The target is an ArsR/SmtB family transcription factor from Arcanobacterium: MSKTNENEEREQCDALAETAALFKALGSPKRLALVSLMTKKAMTVSELAQAANMAQPLASQHLKVLREAGIVTSIREGMSVRYELADHHVAHIVEDALLHTAEPHTHTSGTQPTNN

The starting design is a minibinder of 76 residues: VDGSDDRFLELLAKLFAALRSGNEDEARAIAAALMRIIREDDDDDDDEDEDEEDGEDEEIIAKLILKLARYFLEHS

Backbone model:
Amino acid sequence: MSKTNENEEREQCDALAETAALFKALGSPKRLALVSLMTKKAMTVSELAQAANMAQPLASQHLKVLREAGIVTSIREGMSVRYELADHHVAHIVEDALLHTAEPHTHTSGTQPTNN
Amino acid sequence: VDGSDDRFLELLAKLFAALRSGNEDEARAIAAALMRIIREDDDDDDDEDEDEEDGEDEEIIAKLILKLARYFLEHS
Repeated sequence: MSKTNENEEREQCDALAETAALFKALGSPKRLALVSLMTKKAMTVSELAQAANMAQPLASQHLKVLREAGIVTSIREGMSVRYELADHHVAHIVEDALLHTAEPHTHTSGTQPTNN
Repeated sequence: VDGSDDRFLELLAKLFAALRSGNEDEARAIAAALMRIIREDDDDDDDEDEDEEDGEDEEIIAKLILKLARYFLEHS
């Protein structure tokens, strides 16, 4: 009886810790921008740094965090390394959150403002 | 044990419990608390009176936390 409950609780604690690491890795606007860029295609560090307008050492550091959290994986292509999303479900959620904040409610420019 | 990690895990578990109960006001408050902990651990912030993009970044991260938590409840 108690053996089964202890195993179940231990498995839940491990999963919660992995989930927490994922949330922390995605809680940086700079890392979210990198994830958004990779939803379109696999990219090199140089391409990601340029597209995200950040220094390449900083982009590499963020990619390491994302890789350690299991969000991205690297693919060696000859002399180049490209990064791609390892988890498409998480990538979809990130993209949806970013798009949702870019869409205001049914606000039209012709409506009377109530701004103070 | 690392104290900030324990607090984050505790709040995350409470977030899932609040979502299971349908207590959306509490879930939103916990997501905001998780977002603040994440920002404290991210040491790229300069405390030189920078408020250019804080509101948008905070809203995005808090929404992301809620969406991820709901996703894990629905698919776990």

The site is mostly helical. Target Leu16, Thr19, Ala20 and Phe23 form a largely nonpolar surface that meets the binder's first helix, while the second helix lies against target Lys24 and Gly27. The binder's third helix covers target Phe23, Leu26, Pro29 and Leu32, along with a stretch from target His89 to Thr101.

Every structure and binding effect described here is computed, not measured. Substitutions are always in the binder, and each variant is compared with its parent, the best design up to that point.

## Variant 1

Does Leu9Tyr+Lys63Asn+Tyr71Gln leave the predicted affinity intact?

Prediction: No, affinity drops sharply.

In the parent, Leu9 rests on target Leu16, Lys63 on target Thr101, and Tyr71 on target His89 and Ile93. The variant cannot be placed reliably on the target, so its contacts are unknown and cannot tell us which substitution matters. The starting design remains the parent.

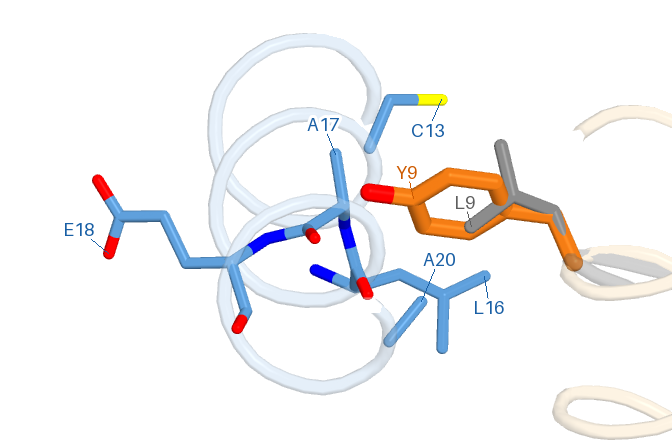
Leu9Tyr laid onto the parent's pose, with the old side chain gray, the new one orange, and target residues including Leu16, Ala17 and Ala20 blue. In every panel, a dashed line is a polar contact in that particular model; the text goes by what most predictions agree on, which may be fewer bonds.

## Variant 2

Is Asp5Trp+Asp41Glu likely to harm binding?

Prediction: Yes, it is likely harmful.

Binder Asp5 forms a salt bridge with target Lys24. Tryptophan trades that charge pair for packing against target Ala17, Ala20 and Lys24, while the longer Glu41 takes over the bridge from the second helix. The contacts look like a fair exchange and do not explain the loss. Neither substitution is kept.

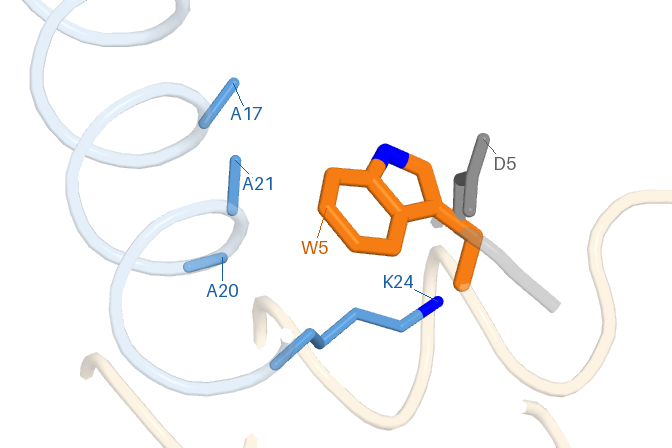
Asp5Trp beside target Ala17, Ala20, Ala21 and Lys24.

## Variant 3

True or false: the Lys63Thr+Ile65Phe variant and its parent are expected to bind about equally?

Prediction: False; the variant binds better.

Both positions lie in the third helix. Thr63 meets target Ala97 and His100, where lysine meets Thr101. Phe65 keeps isoleucine's contact with target Phe23 and extends to Gly27. Glycine leaves room on a helix surface, which a flat ring may fill well, though either substitution could supply the gain. Both are carried forward.

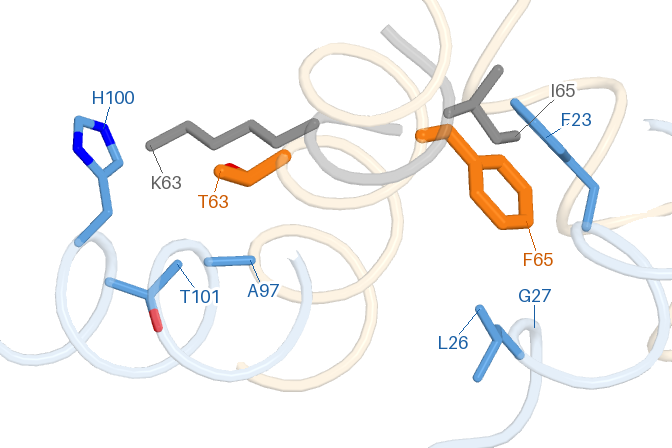
Lys63Thr+Ile65Phe with target Phe23, Gly27, Ala97, His100 and Thr101.

## Variant 4

What does Ala13Leu do to complex formation?

Prediction: Complex formation is favored.

Ala13, in the binder's first helix, only grazes target Leu16. Leucine is long enough to settle against it, although binder Phe16 loses its own packing there. This lone substitution earns the credit, probably because it buries more of a nonpolar target side chain. Leu13 joins the parent.

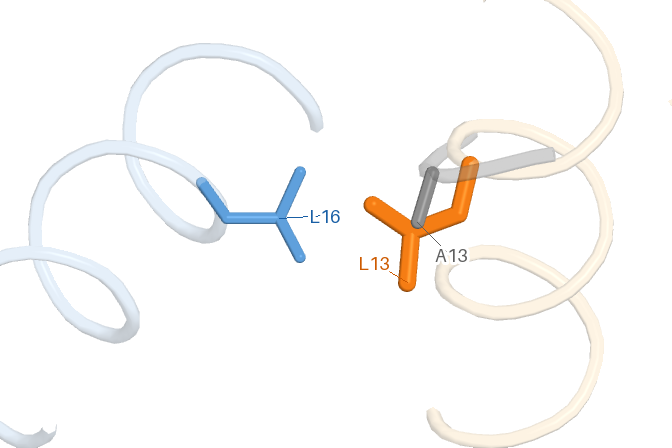
Ala13Leu next to target Leu16.

## Variant 5

Does Phe8Arg+Leu9Gln+Phe72Trp sacrifice modelled binding strength?

Prediction: Yes, a great deal of it.

The parent's Phe8 and Phe72 both lean on target Phe23, and its Leu9 covers target Leu16. The variant brings two polar side chains and a bulkier ring to this oily patch. That is a plausible mismatch, but no trustworthy pose emerges to confirm it. The parent stands.

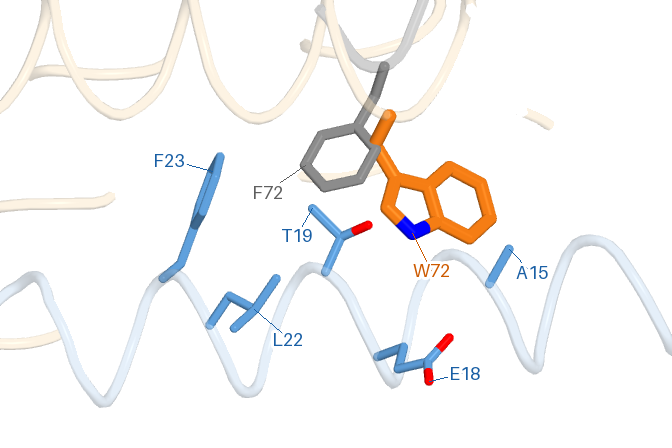
Phe72Trp near target Thr19, Leu22 and Phe23.

## Variant 6

Does Asp46Gly+Asp57Glu leave the computed affinity intact?

Prediction: Yes, affinity is about the same.

Binder position 46 lies in a loop and makes no lasting target contact as either residue. In the third helix, Glu57 keeps aspartate's charge and its contact with target Pro29. Little changes at the interface, and the variant is not adopted.

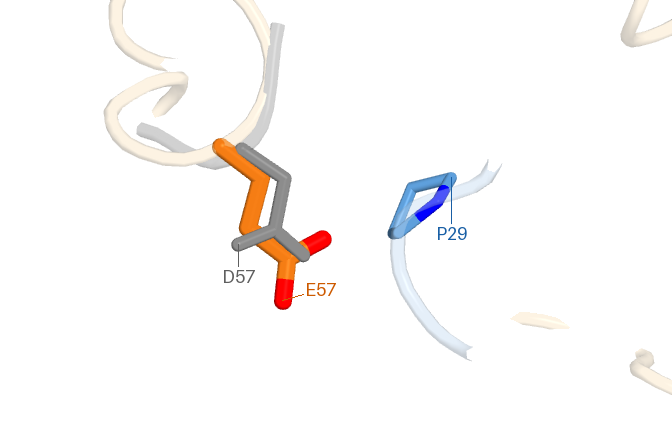
Asp57Glu beside target Pro29.

## Variant 7

Is Phe16Leu+Glu50Lys+Ile61Leu likely to be harmful?

Prediction: Yes, it is likely very harmful to binding.

Binder position 16 only brushes the target, and loop position 50 has no steady contact. Leu61 branches farther from the backbone than isoleucine; it retains target Gly27 but exchanges Pro29 for Leu32. Meanwhile, target Phe23 loses binder Phe72 and gains binder Leu34. This rearranged packing may be the cost, and the parent is retained.

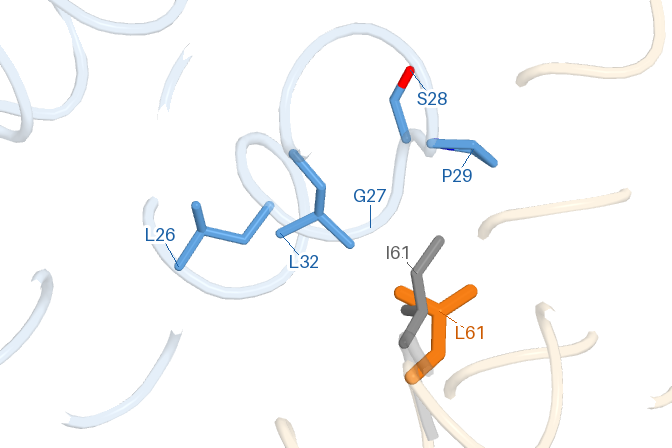
Ile61Leu among target Gly27, Pro29 and Leu32.

## Variant 8

The Phe8Thr+Asp42His+Tyr71Asn variant and its parent bind about equally in the model: true or false?

Prediction: False; the variant binds far worse.

Thr8 retains target Lys24 but gives up Ala20 and Phe23. Asn71 still touches target Ile93, with a hydrogen bond to His89 in place of ring packing. His42 turns a salt bridge with target Arg31 into a hydrogen bond. Losing two large rings and a charge pair could all contribute, and none of these substitutions is kept.

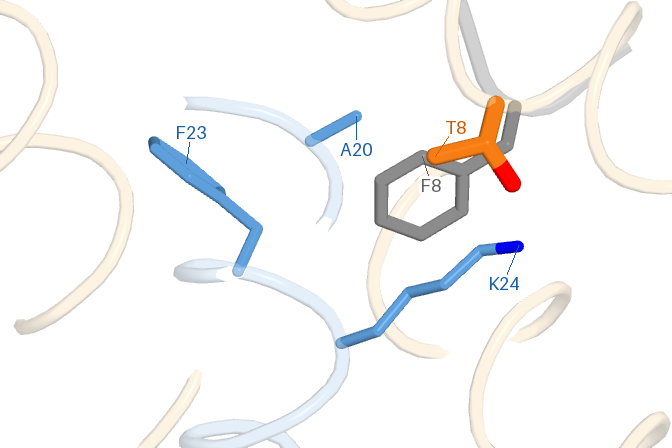
Phe8Thr with target Ala20, Phe23 and Lys24.

## Variant 9

How does Asp46Leu+Leu64Ile+Phe65Met affect complex formation?

Prediction: Complex formation is strongly disfavored.

Binder Leu64 sits among target Leu26, Leu32, Ile93, Val94 and Ala97. Isoleucine, equal in size but different in shape, misses target Leu26 and Ile93, while Met65 misses target Gly27. The loop's Leu46 reaches target Leu58, apparently too little to offset thinner packing at the center. The parent is unchanged.

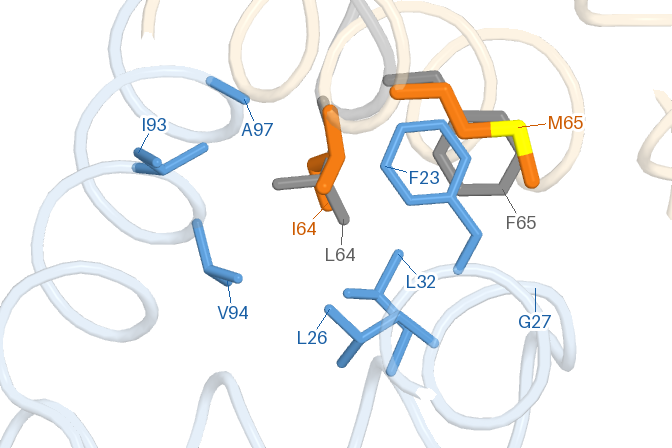
Leu64Ile+Phe65Met with target Phe23, Leu26, Gly27, Leu32 and Ile93.

## Variant 10

Does Asp57Glu+Phe65Leu give up predicted binding strength?

Prediction: Yes, strength falls steeply.

Leu65 holds target Phe23 but no longer reaches Gly27, and Glu57 only skims target Pro29. Because Asp57Glu is tolerated in variant 6, suspicion falls on the missing ring at binder position 65, though this pair does not isolate it. Neither is carried forward.

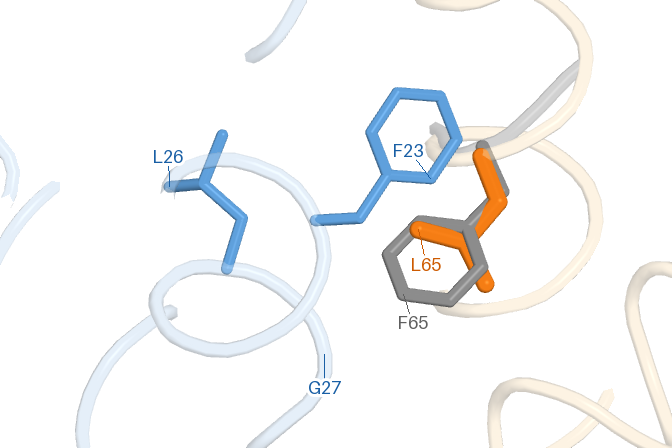
Phe65Leu near target Phe23, Leu26 and Gly27.

## Variant 11

Does the expected affinity survive Asp46Phe+Asp57Tyr+Phe65Met?

Prediction: No, it drops a long way.

Tyr57 adds target Leu32 to the existing Pro29 contact, while Phe46 finds no stable partner. Met65 again loses target Gly27, and target Phe23 swaps binder Phe72 for binder Leu15 and Leu34. New contacts do not seem to compensate for disturbed aromatic packing, and the parent stays.

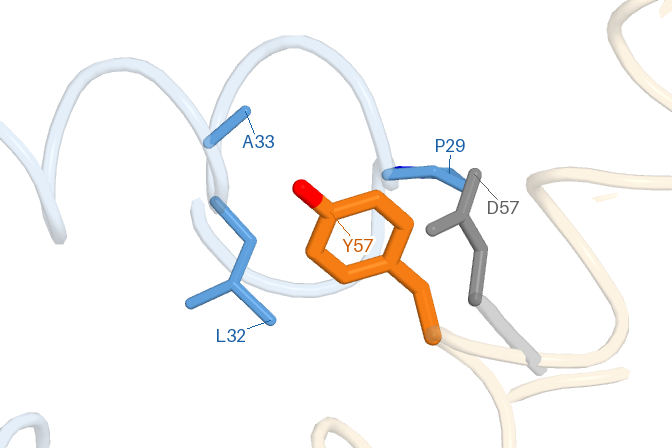
Asp57Tyr beside target Pro29, Leu32 and Ala33.

## Variant 12

Is Leu9Lys+Glu53Tyr likely to hurt binding?

Prediction: No, it is likely beneficial.

Lys9 keeps leucine's contact with target Leu16 and adds Ala17, a reminder that lysine has a long nonpolar stem beneath its charge. In the loop, Tyr53 lies against target Pro29, whereas glutamate has no steady partner. Aromatic rings often pair well with proline, so either substitution may help. Both enter the parent.

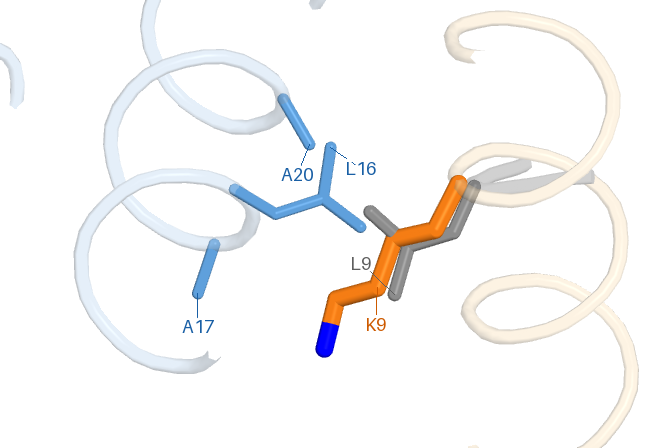
Leu9Lys with target Leu16, Ala17 and Ala20.

## Variant 13

True or false: Leu13Phe+Leu15Tyr+Glu59Ser leaves predicted binding about equal to the parent's?

Prediction: False; the variant binds much worse.

In the parent, Leu13 covers target Leu16, Leu15 just reaches target Phe23, and Glu59 rests on target Thr101. Larger rings might crowd the first helix, but the variant's placement is too uncertain to show a cause. It is set aside.

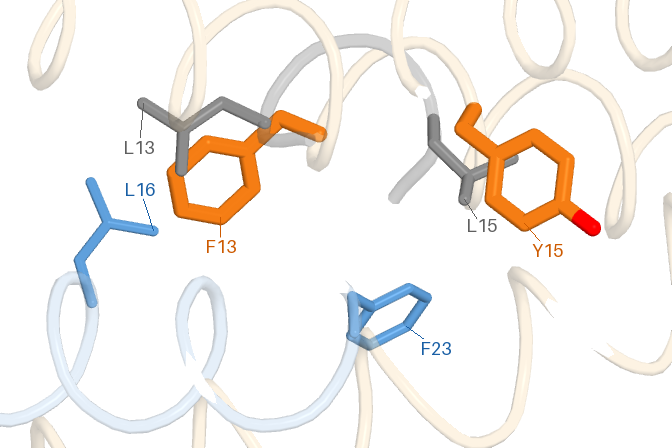
Leu13Phe+Leu15Tyr laid onto the parent's pose, near target Leu16 and Phe23.

## Variant 14

What effect does Lys9Arg+Glu56Leu have on complex formation?

Prediction: Complex formation is heavily disfavored.

Arg9 touches target Leu16 and Ala17 just as lysine does, and position 56, in the third helix, has no lasting target contact before or after. Binder Leu68 loses target Val90, but the contacts do not account for so large a decline. The parent is kept.

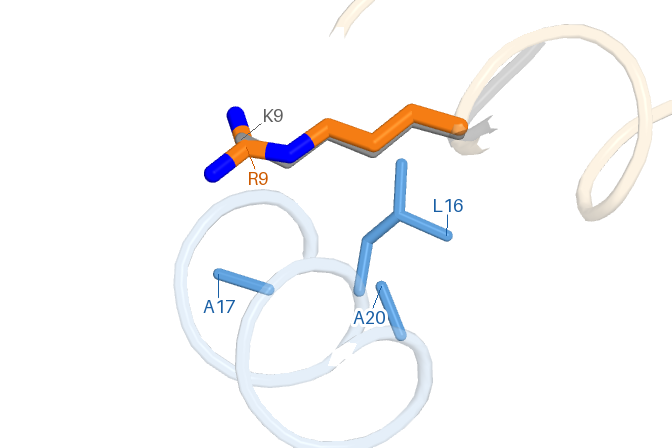
Lys9Arg near target Leu16, Ala17 and Ala20.

## Variant 15

Does Leu64Lys sacrifice computed binding strength?

Prediction: Yes, the loss is large.

Of leucine's partners, Lys64 retains only target Leu32, and it picks up Leu98. The binder shifts, separating its Asp57 from target Pro29 and its Ile61 from target Gly27. This substitution acts alone, and the likely reason for its effect is the cost of burying a charge in a hydrophobic pocket. Leu64 stays.

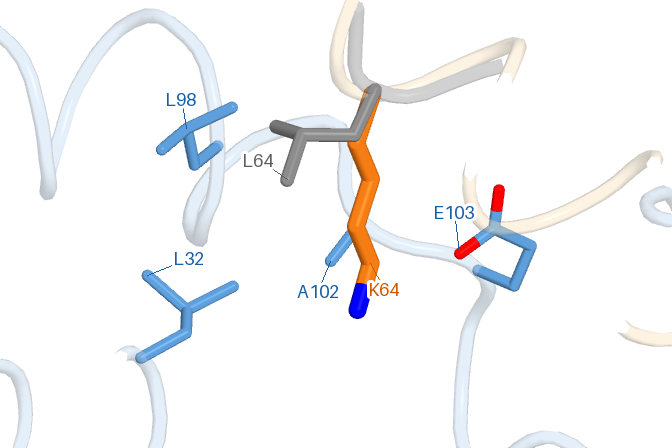
Leu64Lys with the parent laid onto the new pose, near target Leu32, Leu98, Ala102 and Glu103.

## Variant 16

Does Asp47Leu+Asp57Glu leave the modelled affinity intact?

Prediction: Yes, it is roughly unchanged.

Unlike aspartate, Leu47 reaches from the loop to target Leu58 and Gln61. Glu57 stays on target Pro29, while binder Leu68 loses target Val90. An added contact at the edge evidently need not bring a net gain. The parent is not replaced.

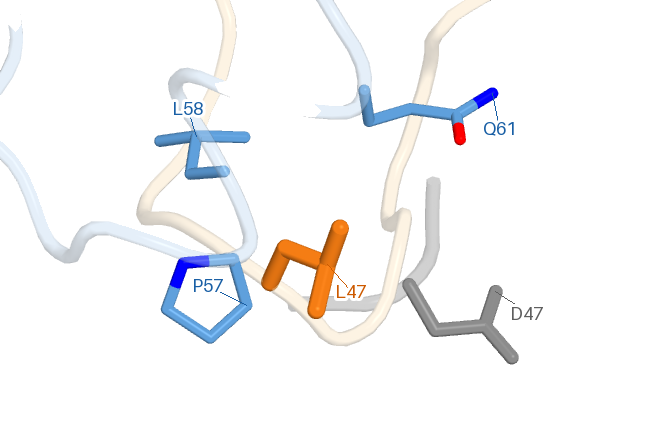
Asp47Leu with the parent laid onto the new pose, beside target Pro57, Leu58 and Gln61.

## Variant 17

Is Ile38Phe+Phe65Met likely to damage binding?

Prediction: Yes, probably severely.

Phe38, in the second helix, adds target Phe23 to its contacts with Lys24 and Gly27. Binder Asp41 and Asp42 gain salt bridges to target Lys24 and Arg31, respectively. Yet Met65 again lets go of target Gly27, suggesting that a ring at position 38 cannot stand in for one at 65. Both substitutions are dropped.

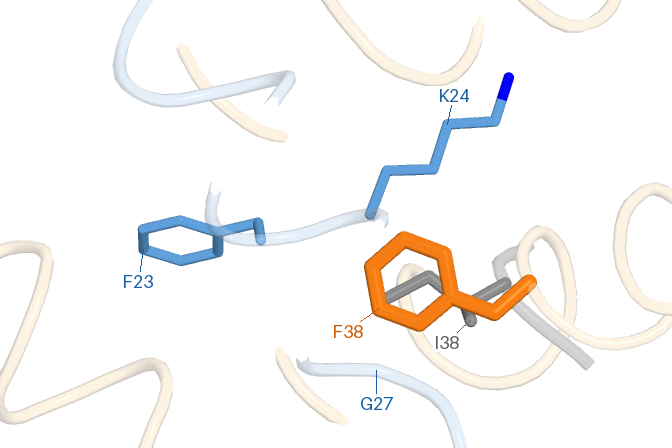
Ile38Phe with target Phe23, Lys24 and Gly27.

## Variant 18

The Lys9Met+Asp57Ile variant is expected to bind about as well as its parent: true or false?

Prediction: False; it binds worse.

Met9 adds target Ala20 to Leu16 and Ala17, and Ile57 stays on target Pro29. Elsewhere, despite some gains, binder Leu64, Leu68 and Phe72 lose target Leu32, Val90 and Phe23, respectively. Looser packing along the third helix may explain the result. The parent holds.

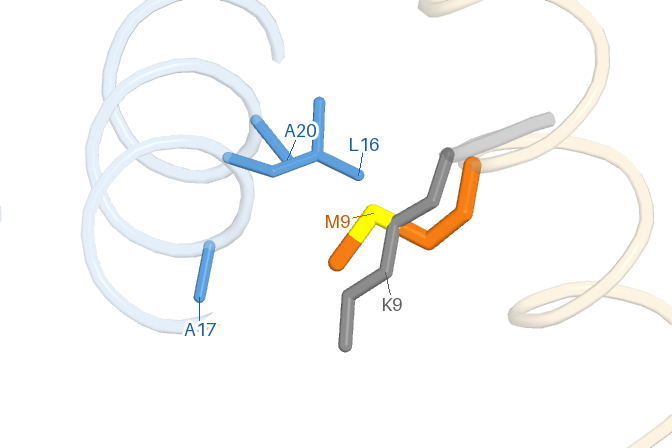
Lys9Met beside target Leu16, Ala17 and Ala20.

## Variant 19

How does complex formation respond to Leu34Met+Asp47Leu+Phe65Tyr?

Prediction: Complex formation is favored.

Tyr65 preserves the ring contacts with target Phe23 and Gly27 and adds a hydrogen bond to the Phe23 backbone. Met34, in the second helix, reaches target Phe23, and the loop's Leu47 reaches target Leu58; neither position has a steady contact in the parent. The gain cannot be assigned to one substitution, and all three are kept.

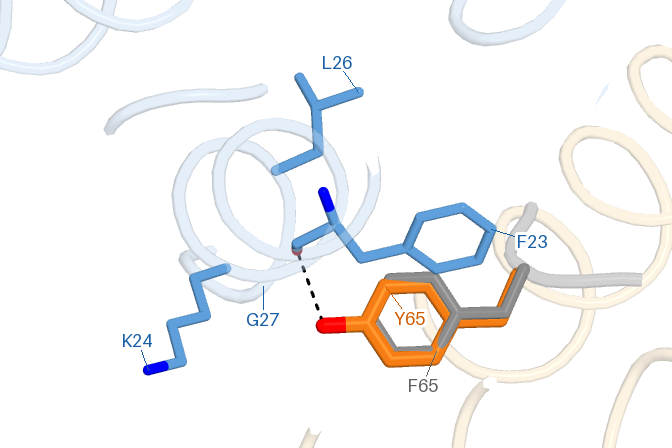
Phe65Tyr with target Phe23, Lys24, Leu26 and Gly27.

## What the predictions favor

Variant 19 is the best design overall and is predicted to bind far better than the start, with a confidently modelled interface. It carries Leu9Lys+Ala13Leu+Leu34Met+Asp47Leu+Glu53Tyr+Lys63Thr+Ile65Tyr.

Its sequence is: VDGSDDRFKELLLKLFAALRSGNEDEARAIAAAMMRIIREDDDDDDLEDEDEYDGEDEEIIATLYLKLARYFLEHS

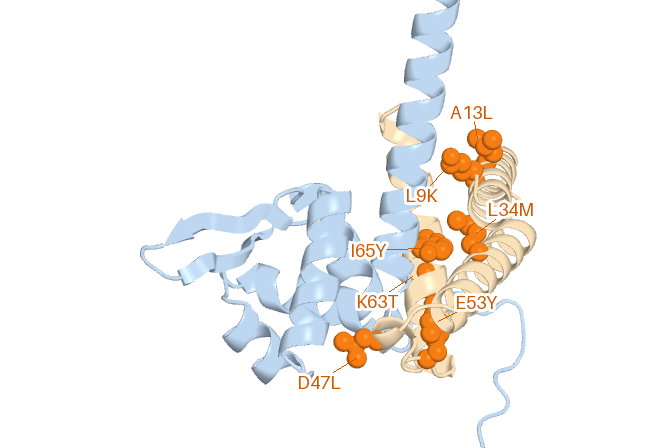
The whole final complex, with the target pale blue, the binder pale orange and side chains that differ from the start as orange spheres.

The predictions favor a hydrophobic enclosure around target Phe23, built from binder Phe8, Leu12, Met34, Tyr65, Leu68 and Phe72. Position 65 appears to need an aromatic ring that also covers target Gly27. Next to it, binder position 64 favors leucine in the pocket formed by target Leu26, Leu32, Ile93, Val94 and Ala97. Leucine at binder position 13, against target Leu16, is the one gain traced to a single substitution.

Around this core, the favored design keeps Ile61 on target Gly27 and Pro29, Tyr71 on target His89 and Ile93, and salt bridges from Asp5 to target Lys24 and from Lys67 to target Asp96. Binder Lys9, Leu47, Tyr53 and Thr63 pack at the rim, though their separate contributions are unknown. Binder position 57 seems to accept either acidic residue.

The predictions argue most clearly against lysine in the pocket at position 64. With less certainty, since other substitutions come along each time, they also disfavor leucine or methionine at 65, polar replacements for the rings at 8 and 71, and extra contacts at the rim gained at the expense of central packing.